Side-chain changes in a minibinder against a RidA family protein

The target was a RidA family protein from Enterobacterales: MKKIIKSDRLAEPVGPFSAGTGFERLIFASGQVGQLPESGQLAGDDLESQARQALKNLLAVIEAGGGNRDTVLKVNCWRLTMNDFAAFNAIYKEFFDNEGFPARTCIAAAELPLGAKVEVEAIAHRMN

The starting design was a minibinder of 93 residues: GIVLNIVEREDGTVDGILSTSPPDSKKEAKNIKAVKAEVKAAGIKEKKIKTKDELLKVIKILEKYFGKENLELVFFDDDEDEGETNYTYRMKN

Structure prediction before any mutation:
Amino acid sequence: MKKIIKSDRLAEPVGPFSAGTGFERLIFASGQVGQLPESGQLAGDDLESQARQALKNLLAVIEAGGGNRDTVLKVNCWRLTMNDFAAFNAIYKEFFDNEGFPARTCIAAAELPLGAKVEVEAIAHRMN
Amino acid sequence: GIVLNIVEREDGTVDGILSTSPPDSKKEAKNIKAVKAEVKAAGIKEKKIKTKDELLKVIKILEKYFGKENLELVFFDDDEDEGETNYTYRMKN
């Protein structure tokens, strides 16, 4: 019943996890940092480059599971600081300001994988 | 990005959504803009594709700008989808 979701639009996983999993119509996307698919390196040193790439990677998982940006139910966002709140939200709106925003939790974390400035994860669904 | 999500039902009804997201390149941005313009010119609402005729037109528009050889159908099998076929027409990687 659990399905494994993979996408060629993501860097190779470096650890014991799937990019996403599915159950019924639900899609669970693993946390994404701003890794470029081809190199696995962060897209840049700045929040903007990393956030855009992290959100692209997140949507790649959701689309591989049969969803789209409008079928995202919940997003969790982890950042190293809340001081970048306005900059992050501007980028986030580019991806989710369409058919109503998903539910969201956003917190500051002590550290993120690869020293990233942002990580995002989501729960979504297939259309019905 | 651009995907076409499709549900077909046993009674022959369909629902489709053409969903776009921020593009990965200038070429993709241009192609997405062209697709959206042609879908609108055909009188089709991206979020409310309701007939097989509309669905076929959207598929042909996607193929025109992205190339049929670069697109794939992906089917989703799930027990809760009995009586429905859930699939996506999307770019290959």

The site included the target's helical stretch from K56 to G65, the turn and helix that follow through D70, and helix residues E94 and F95. It also took in both ends of the target chain, with K3 near one and R126, M127 and N128 at the other, and E24 and R25 lay alongside. The binder met this surface mainly with four strands and their loops.

Effects on binding described here are computed predictions, as are the structures, and none was measured. Each design was compared with its parent, the best design up to that point. All changes were made in the binder.

The pair F76G and D78L gave a far poorer predicted binder. In the parent's third strand, F76 had rested against target G65, G66 and R126, while D78 formed salt bridges with target K3 and R126. The variant could not be placed with confidence. Removing both a large ring and a complementary charge probably explains this, though their separate costs cannot be read from this design.

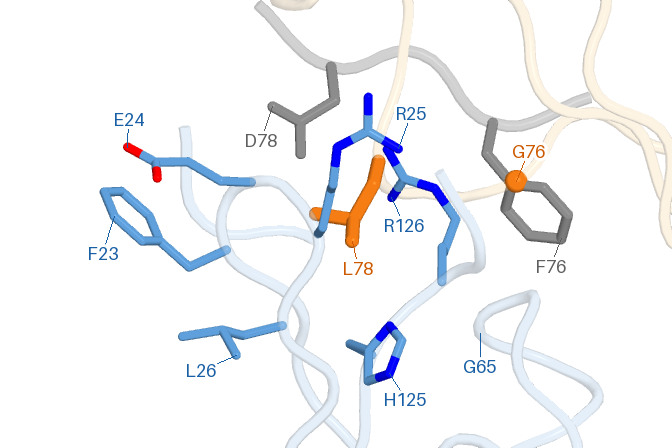
F76G and D78L near target E24, R25, G65 and R126, with the variant laid onto the parent's pose, old side chains in gray, new ones in orange and target residues in blue. Each close-up shows one of several predicted models, with close polar atoms joined by dashes; the description keeps to bonds found in a majority of the models.

With E80L, predicted affinity stayed about the same. The loop glutamate had sat near a like charge, target E24, and the leucine instead lay against target E24 and R25. Trading repulsion for packing sounds useful, but a flexible loop near water may gain little from it. The starting design remained the parent.

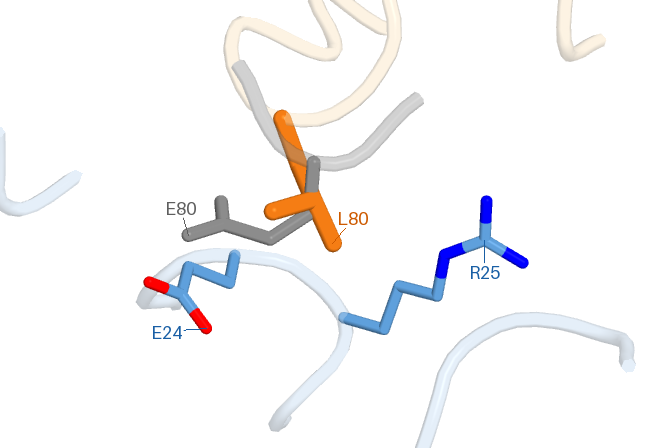
E80L beside target E24 and R25.

F76E was predicted to bind worse, and its pose was uncertain. This time the ring was replaced on its own. Glycines such as target G65 and G66 leave backbone exposed for a flat side chain to cover, and a carboxylate that prefers water is presumably a poor substitute, even with target R126 nearby.

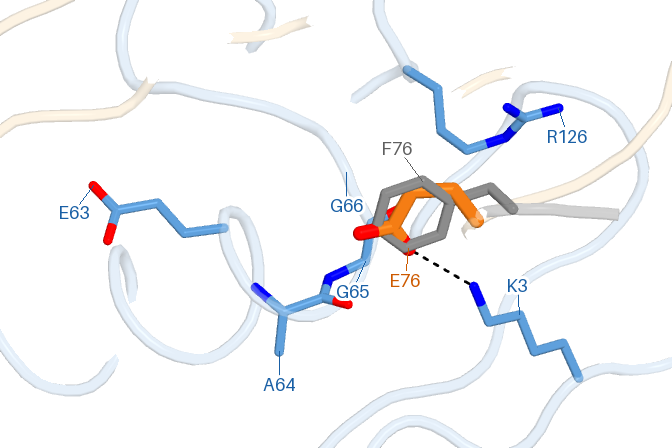
F76E with target K3, E63, A64, G65, G66 and R126.

D79H left the modelled interaction essentially unchanged. In the third strand, the aspartate had only grazed target M1, whereas the histidine leaned on target R25. A ring can lie well along an arginine, but this contact apparently added little, and the change was not kept.

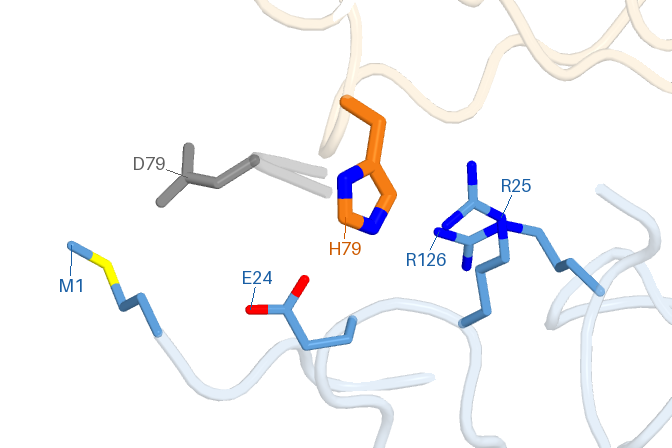
D79H with target M1, E24, R25 and R126.

D79V, at the same position, was expected neither to help nor to hurt. Valine merely brushed target R25 and R126, and binder D77 lost its backbone hydrogen bond to target K3. Since acidic, aromatic and branched side chains all fared alike, position 79 seemed to bear little load.

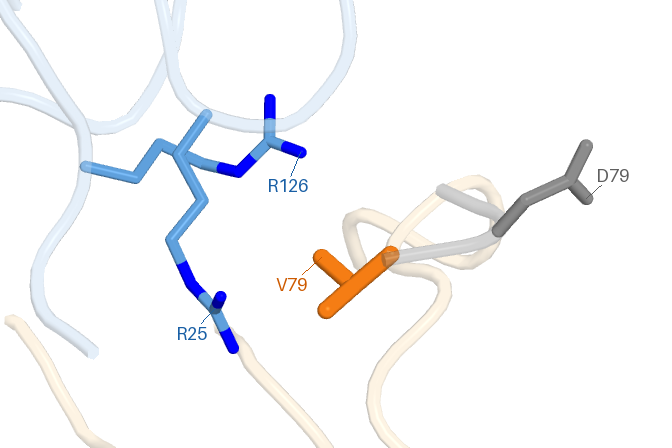
D79V near target R25 and R126, with the old binder laid onto the new pose.

For D81T, predicted affinity again hardly moved. This loop aspartate had no lasting contact with the target, and threonine just reached target R25. Elsewhere, binder D77 gained a salt bridge to target K3 and binder N86 lost its hydrogen bond to the backbone of target M127, shifts that may have offset each other.

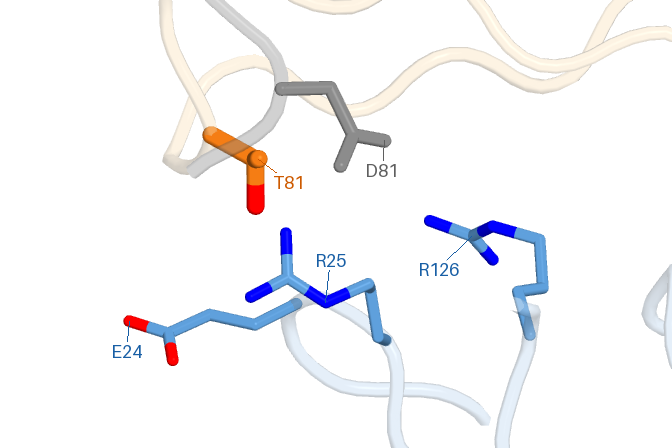
D81T near target E24, R25 and R126.

D78H made the modelled interaction weaker. The aspartate had paired with target K3 and R126 and touched target E24, but the mostly uncharged histidine held no steady contact. Binder D77 took up a salt bridge with target K3, while binder N86 lost its bond to the backbone of target M127. The likely lesson is that this basic patch favors an acidic partner.

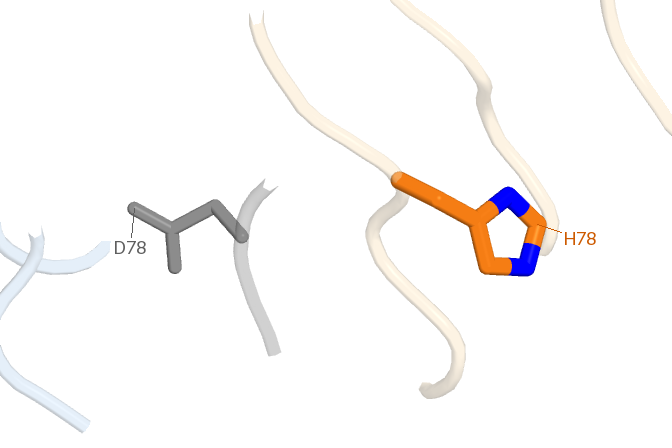
D78H, with the old binder laid onto the new pose and no target residue close enough to be drawn.

Made together, T51S and F76S decreased predicted affinity and left no reliable pose. Loop residue T51 had no regular contact with the target, so suspicion falls on the loss of the ring over target G65 and G66, though serine was not tested alone. All the replacements of F76 were consistent with a need for a broad hydrophobic side chain there.

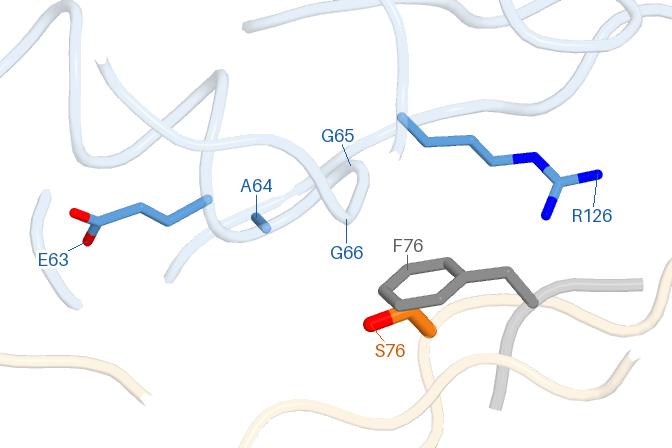
F76S with target E63, A64, G65, G66 and R126.

P22I was a poorer predicted binder. In the second strand, proline had nestled against both target E94 and F95, while isoleucine reached only F95. Proline's compact ring and restricted backbone may fit this helix surface better than a branched chain does. The parent was still the starting design.

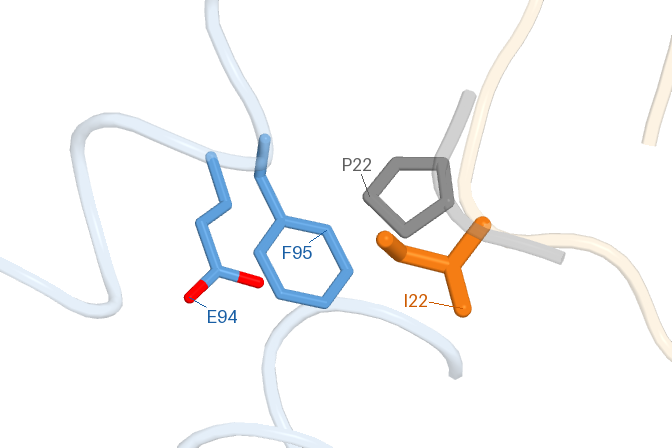
P22I against target E94 and F95.

The combination of E80Q and E84Y was predicted to bind better, and it became the parent. Glutamine 80 removed the like charge near target E24 and made no steady contact of its own. In the fourth strand, E84 had formed a salt bridge with target R25. Tyrosine hydrogen-bonded to that arginine and also packed against it and target N128. Binder R9 gained a hydrogen bond to the backbone of target N128 and binder D79 a salt bridge to target R126, while binder D77 lost its backbone bond to target K3. The neutral result of E80L hints that the tyrosine mattered more, but neither change was isolated.

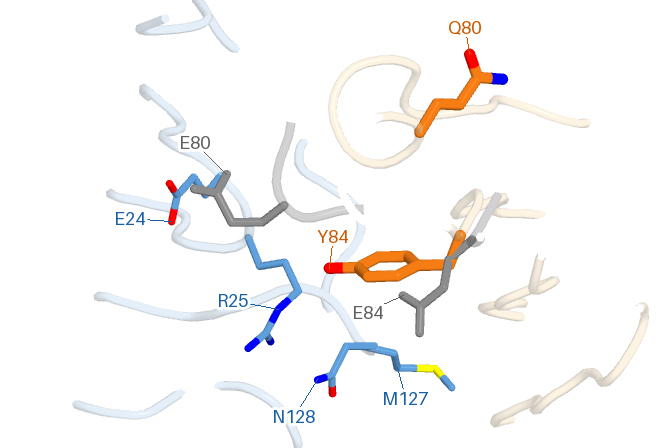
E80Q and E84Y with target E24, R25, M127 and N128.

S21T was expected to hurt binding. The second-strand serine had lightly touched target L59, E63 and R69, and threonine pressed on L59. Meanwhile, binder K47 came close to the like charge of target R69, and binder F76 lost contact with target A64. The added methyl group may have nudged the strand, spoiling neighboring contacts for the sake of its own.

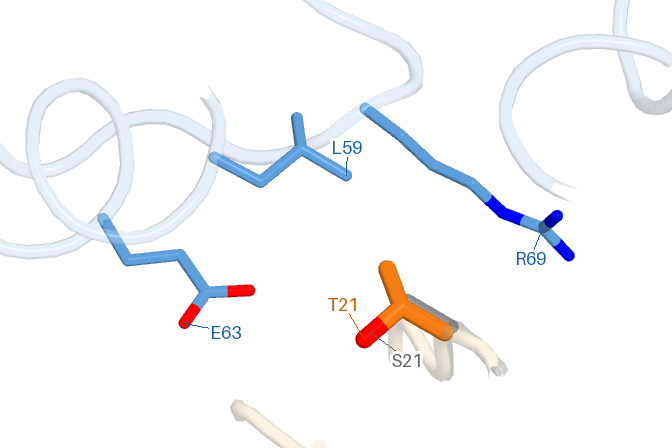
S21T with target L59, E63 and R69.

With N86M, predicted affinity increased, and the change was carried forward. The fourth-strand asparagine had packed against target R126 and hydrogen-bonded to the backbone of target M127. Methionine kept only the packing, so local contacts alone do not explain the gain. The wider interface also shifted: binder N5 moved its hydrogen bond from the backbone of target G66 to that of G67, and binder F75 replaced F76 against target A64. A flexible nonpolar chain may have let the sheet settle better, even though binder E72 now lay near the like charge of target D8.

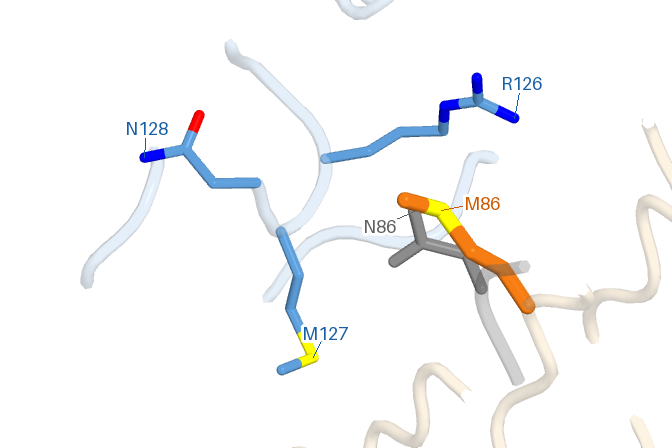
N86M with target R126, M127 and N128.

M86D made the modelled interaction much weaker. Aspartate still touched target R126 and added salt bridges with target R25 and R126, which looks attractive. However, the new contacts of binder N5 and F75 vanished, and binder F76 lay on target G65 and G66. With methionine ahead of asparagine and aspartate well behind methionine, this position seemed to prefer nonpolar packing, perhaps because stripping water from a carboxylate costs more than its salt bridges repay.

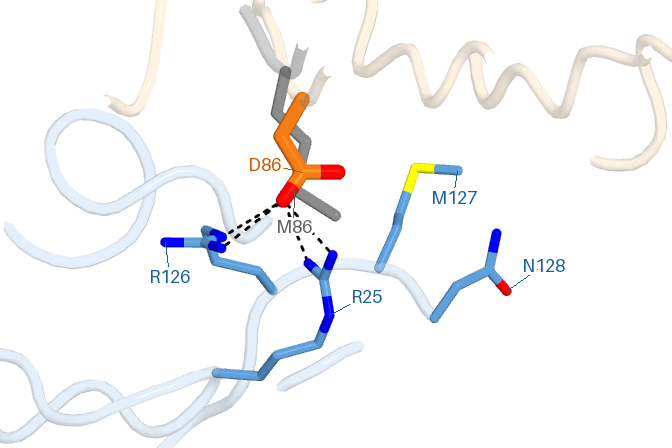
M86D with target R25, R126, M127 and N128.

K47R made no appreciable difference to predicted affinity. The loop lysine had formed a salt bridge with target D70, and the longer arginine paired with and lay against target E99 instead. One acidic partner was apparently as good as the other, and the parent kept its lysine.

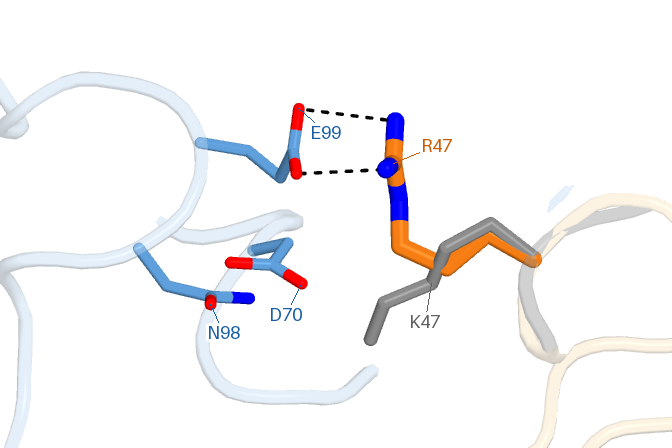
K47R with target D70, N98 and E99.

D24R was predicted to bind worse. This loop aspartate had formed a salt bridge with target K56, whereas arginine lost that pairing and approached the positive charge of target R9. Replacing attraction with repulsion is the probable cause.

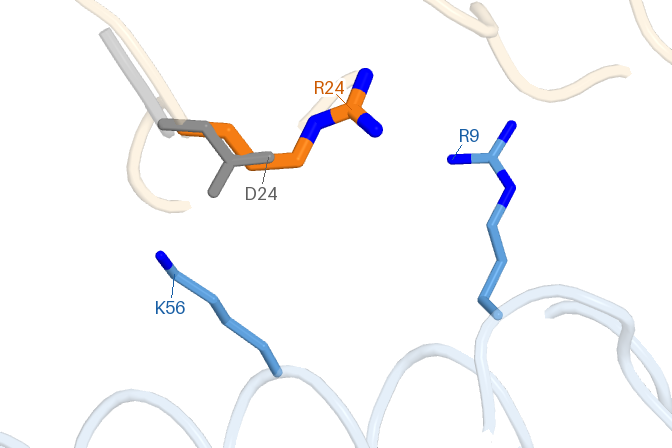
D24R near target R9 and K56.

Predicted affinity decreased sharply with D77H and M86D together. In the third strand, D77 had paired with target K3 and R126, and histidine offered only a backbone hydrogen bond to K3. Aspartate 86 again swapped methionine's packing for salt bridges with target R25 and R126, and the same contacts of binder N5 and F75 were lost. Because M86D alone had already caused a large predicted loss, the cost of the histidine remained unclear.

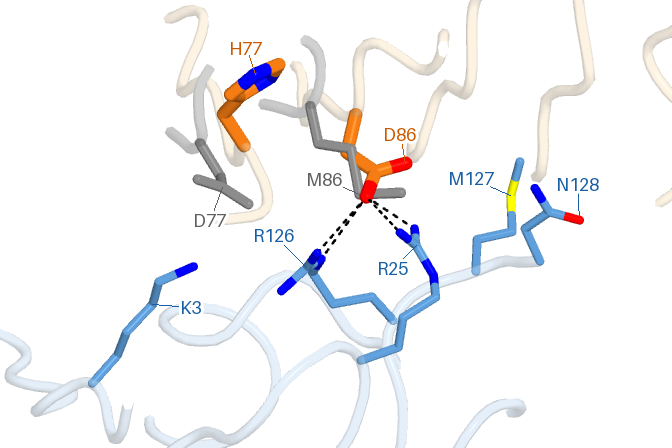
D77H and M86D with target K3, R25, R126, M127 and N128.

I17E with Q80E was predicted to bind about as well as the parent, and neither change was kept. In the second strand, glutamate 17 preserved isoleucine's packing against target M127, presumably through its methylene groups, and added a hydrogen bond to target N68. Position 80 had no steady contact with either side chain. Both positions looked tolerant, although opposing effects could have cancelled.

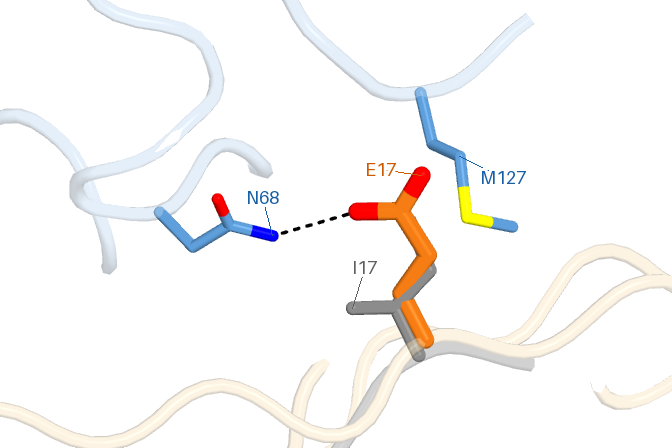
I17E beside target N68 and M127.

D77E was a better predicted binder and became the parent. Like aspartate, glutamate formed salt bridges with target K3 and R126. The gains appeared elsewhere, as binder Y84 and M86 packed against target N128 and binder R9 hydrogen-bonded to it. The extra methylene may have let the charges stay paired while the neighboring strands fitted more closely around the end of the target chain.

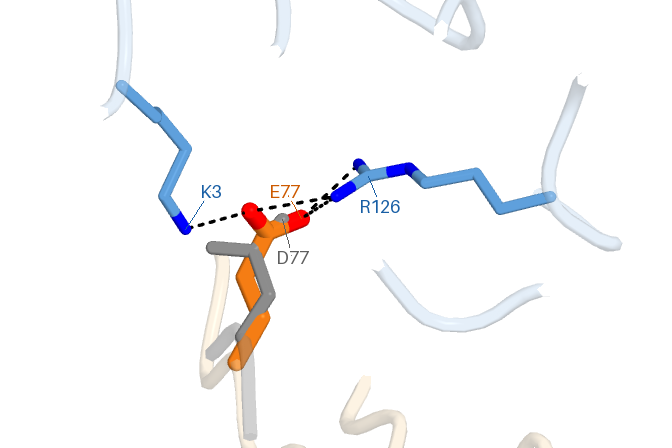
D77E with target K3 and R126.

Y84E and M86N, which restored the starting residues, were together predicted to bind far worse. Tyrosine had by now hydrogen-bonded to target R126 and packed against target N128, and methionine had covered target R126, M127 and N128. Glutamate offered a salt bridge to target R25, and asparagine touched only target R126. Binder N5 and R9 also lost their hydrogen bonds to target G67 and N128, respectively. The result supported the value of packing around the target's C-terminus, without dividing the loss between the changes.

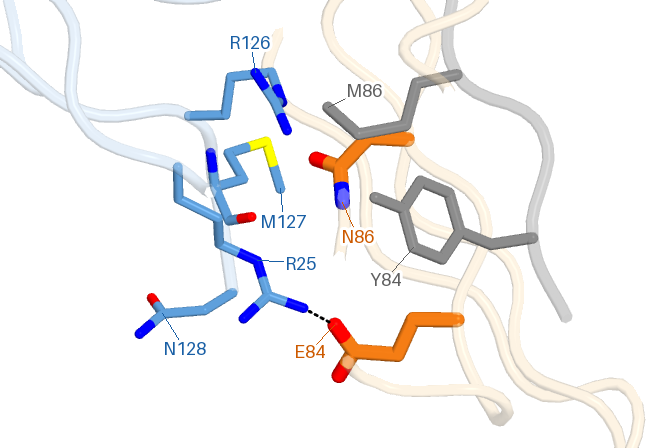
Y84E and M86N with target R25, R126, M127 and N128.

The best design overall carried D77E, E80Q, E84Y and N86M. It was predicted to bind far better than the starting design, and its interface was modelled with confidence.

Its sequence was: GIVLNIVEREDGTVDGILSTSPPDSKKEAKNIKAVKAEVKAAGIKEKKIKTKDELLKVIKILEKYFGKENLELVFFEDDQDEGYTMYTYRMKN

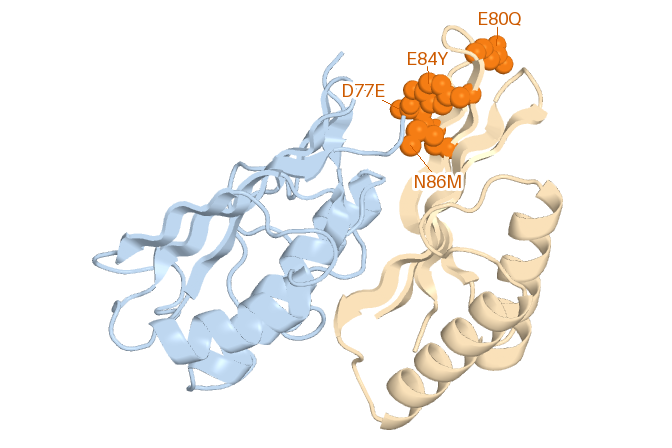
The whole final complex, with the target in pale blue, the binder in pale orange and the side chains that differ from the start as orange spheres.

The predictions favored a binder that covered the target's R126, M127 and N128 with sizeable uncharged side chains, namely methionine at binder position 86 and, on less direct evidence, tyrosine at 84. They favored an aromatic ring over target G65 and G66, supplied by binder F76 at first and F75 in the best design. Target K3 and R126 called for an acid on the third strand, initially D78 and later position 77, where glutamate outdid aspartate. Farther along the site, the models preferred the binder's small S21 near target L59, P22 against target E94 and F95, and the acidic D24 facing target K56.

Binder positions 79 to 81, and apparently 17, tolerated the changes tried, and either lysine or arginine served at 47. The predictions argued against removing the phenylalanine at 76, adding a branch at 21, replacing the proline at 22 or putting a positive charge at 24. They argued strongly against aspartate at 86, where new salt bridges came with a much weaker modelled interaction.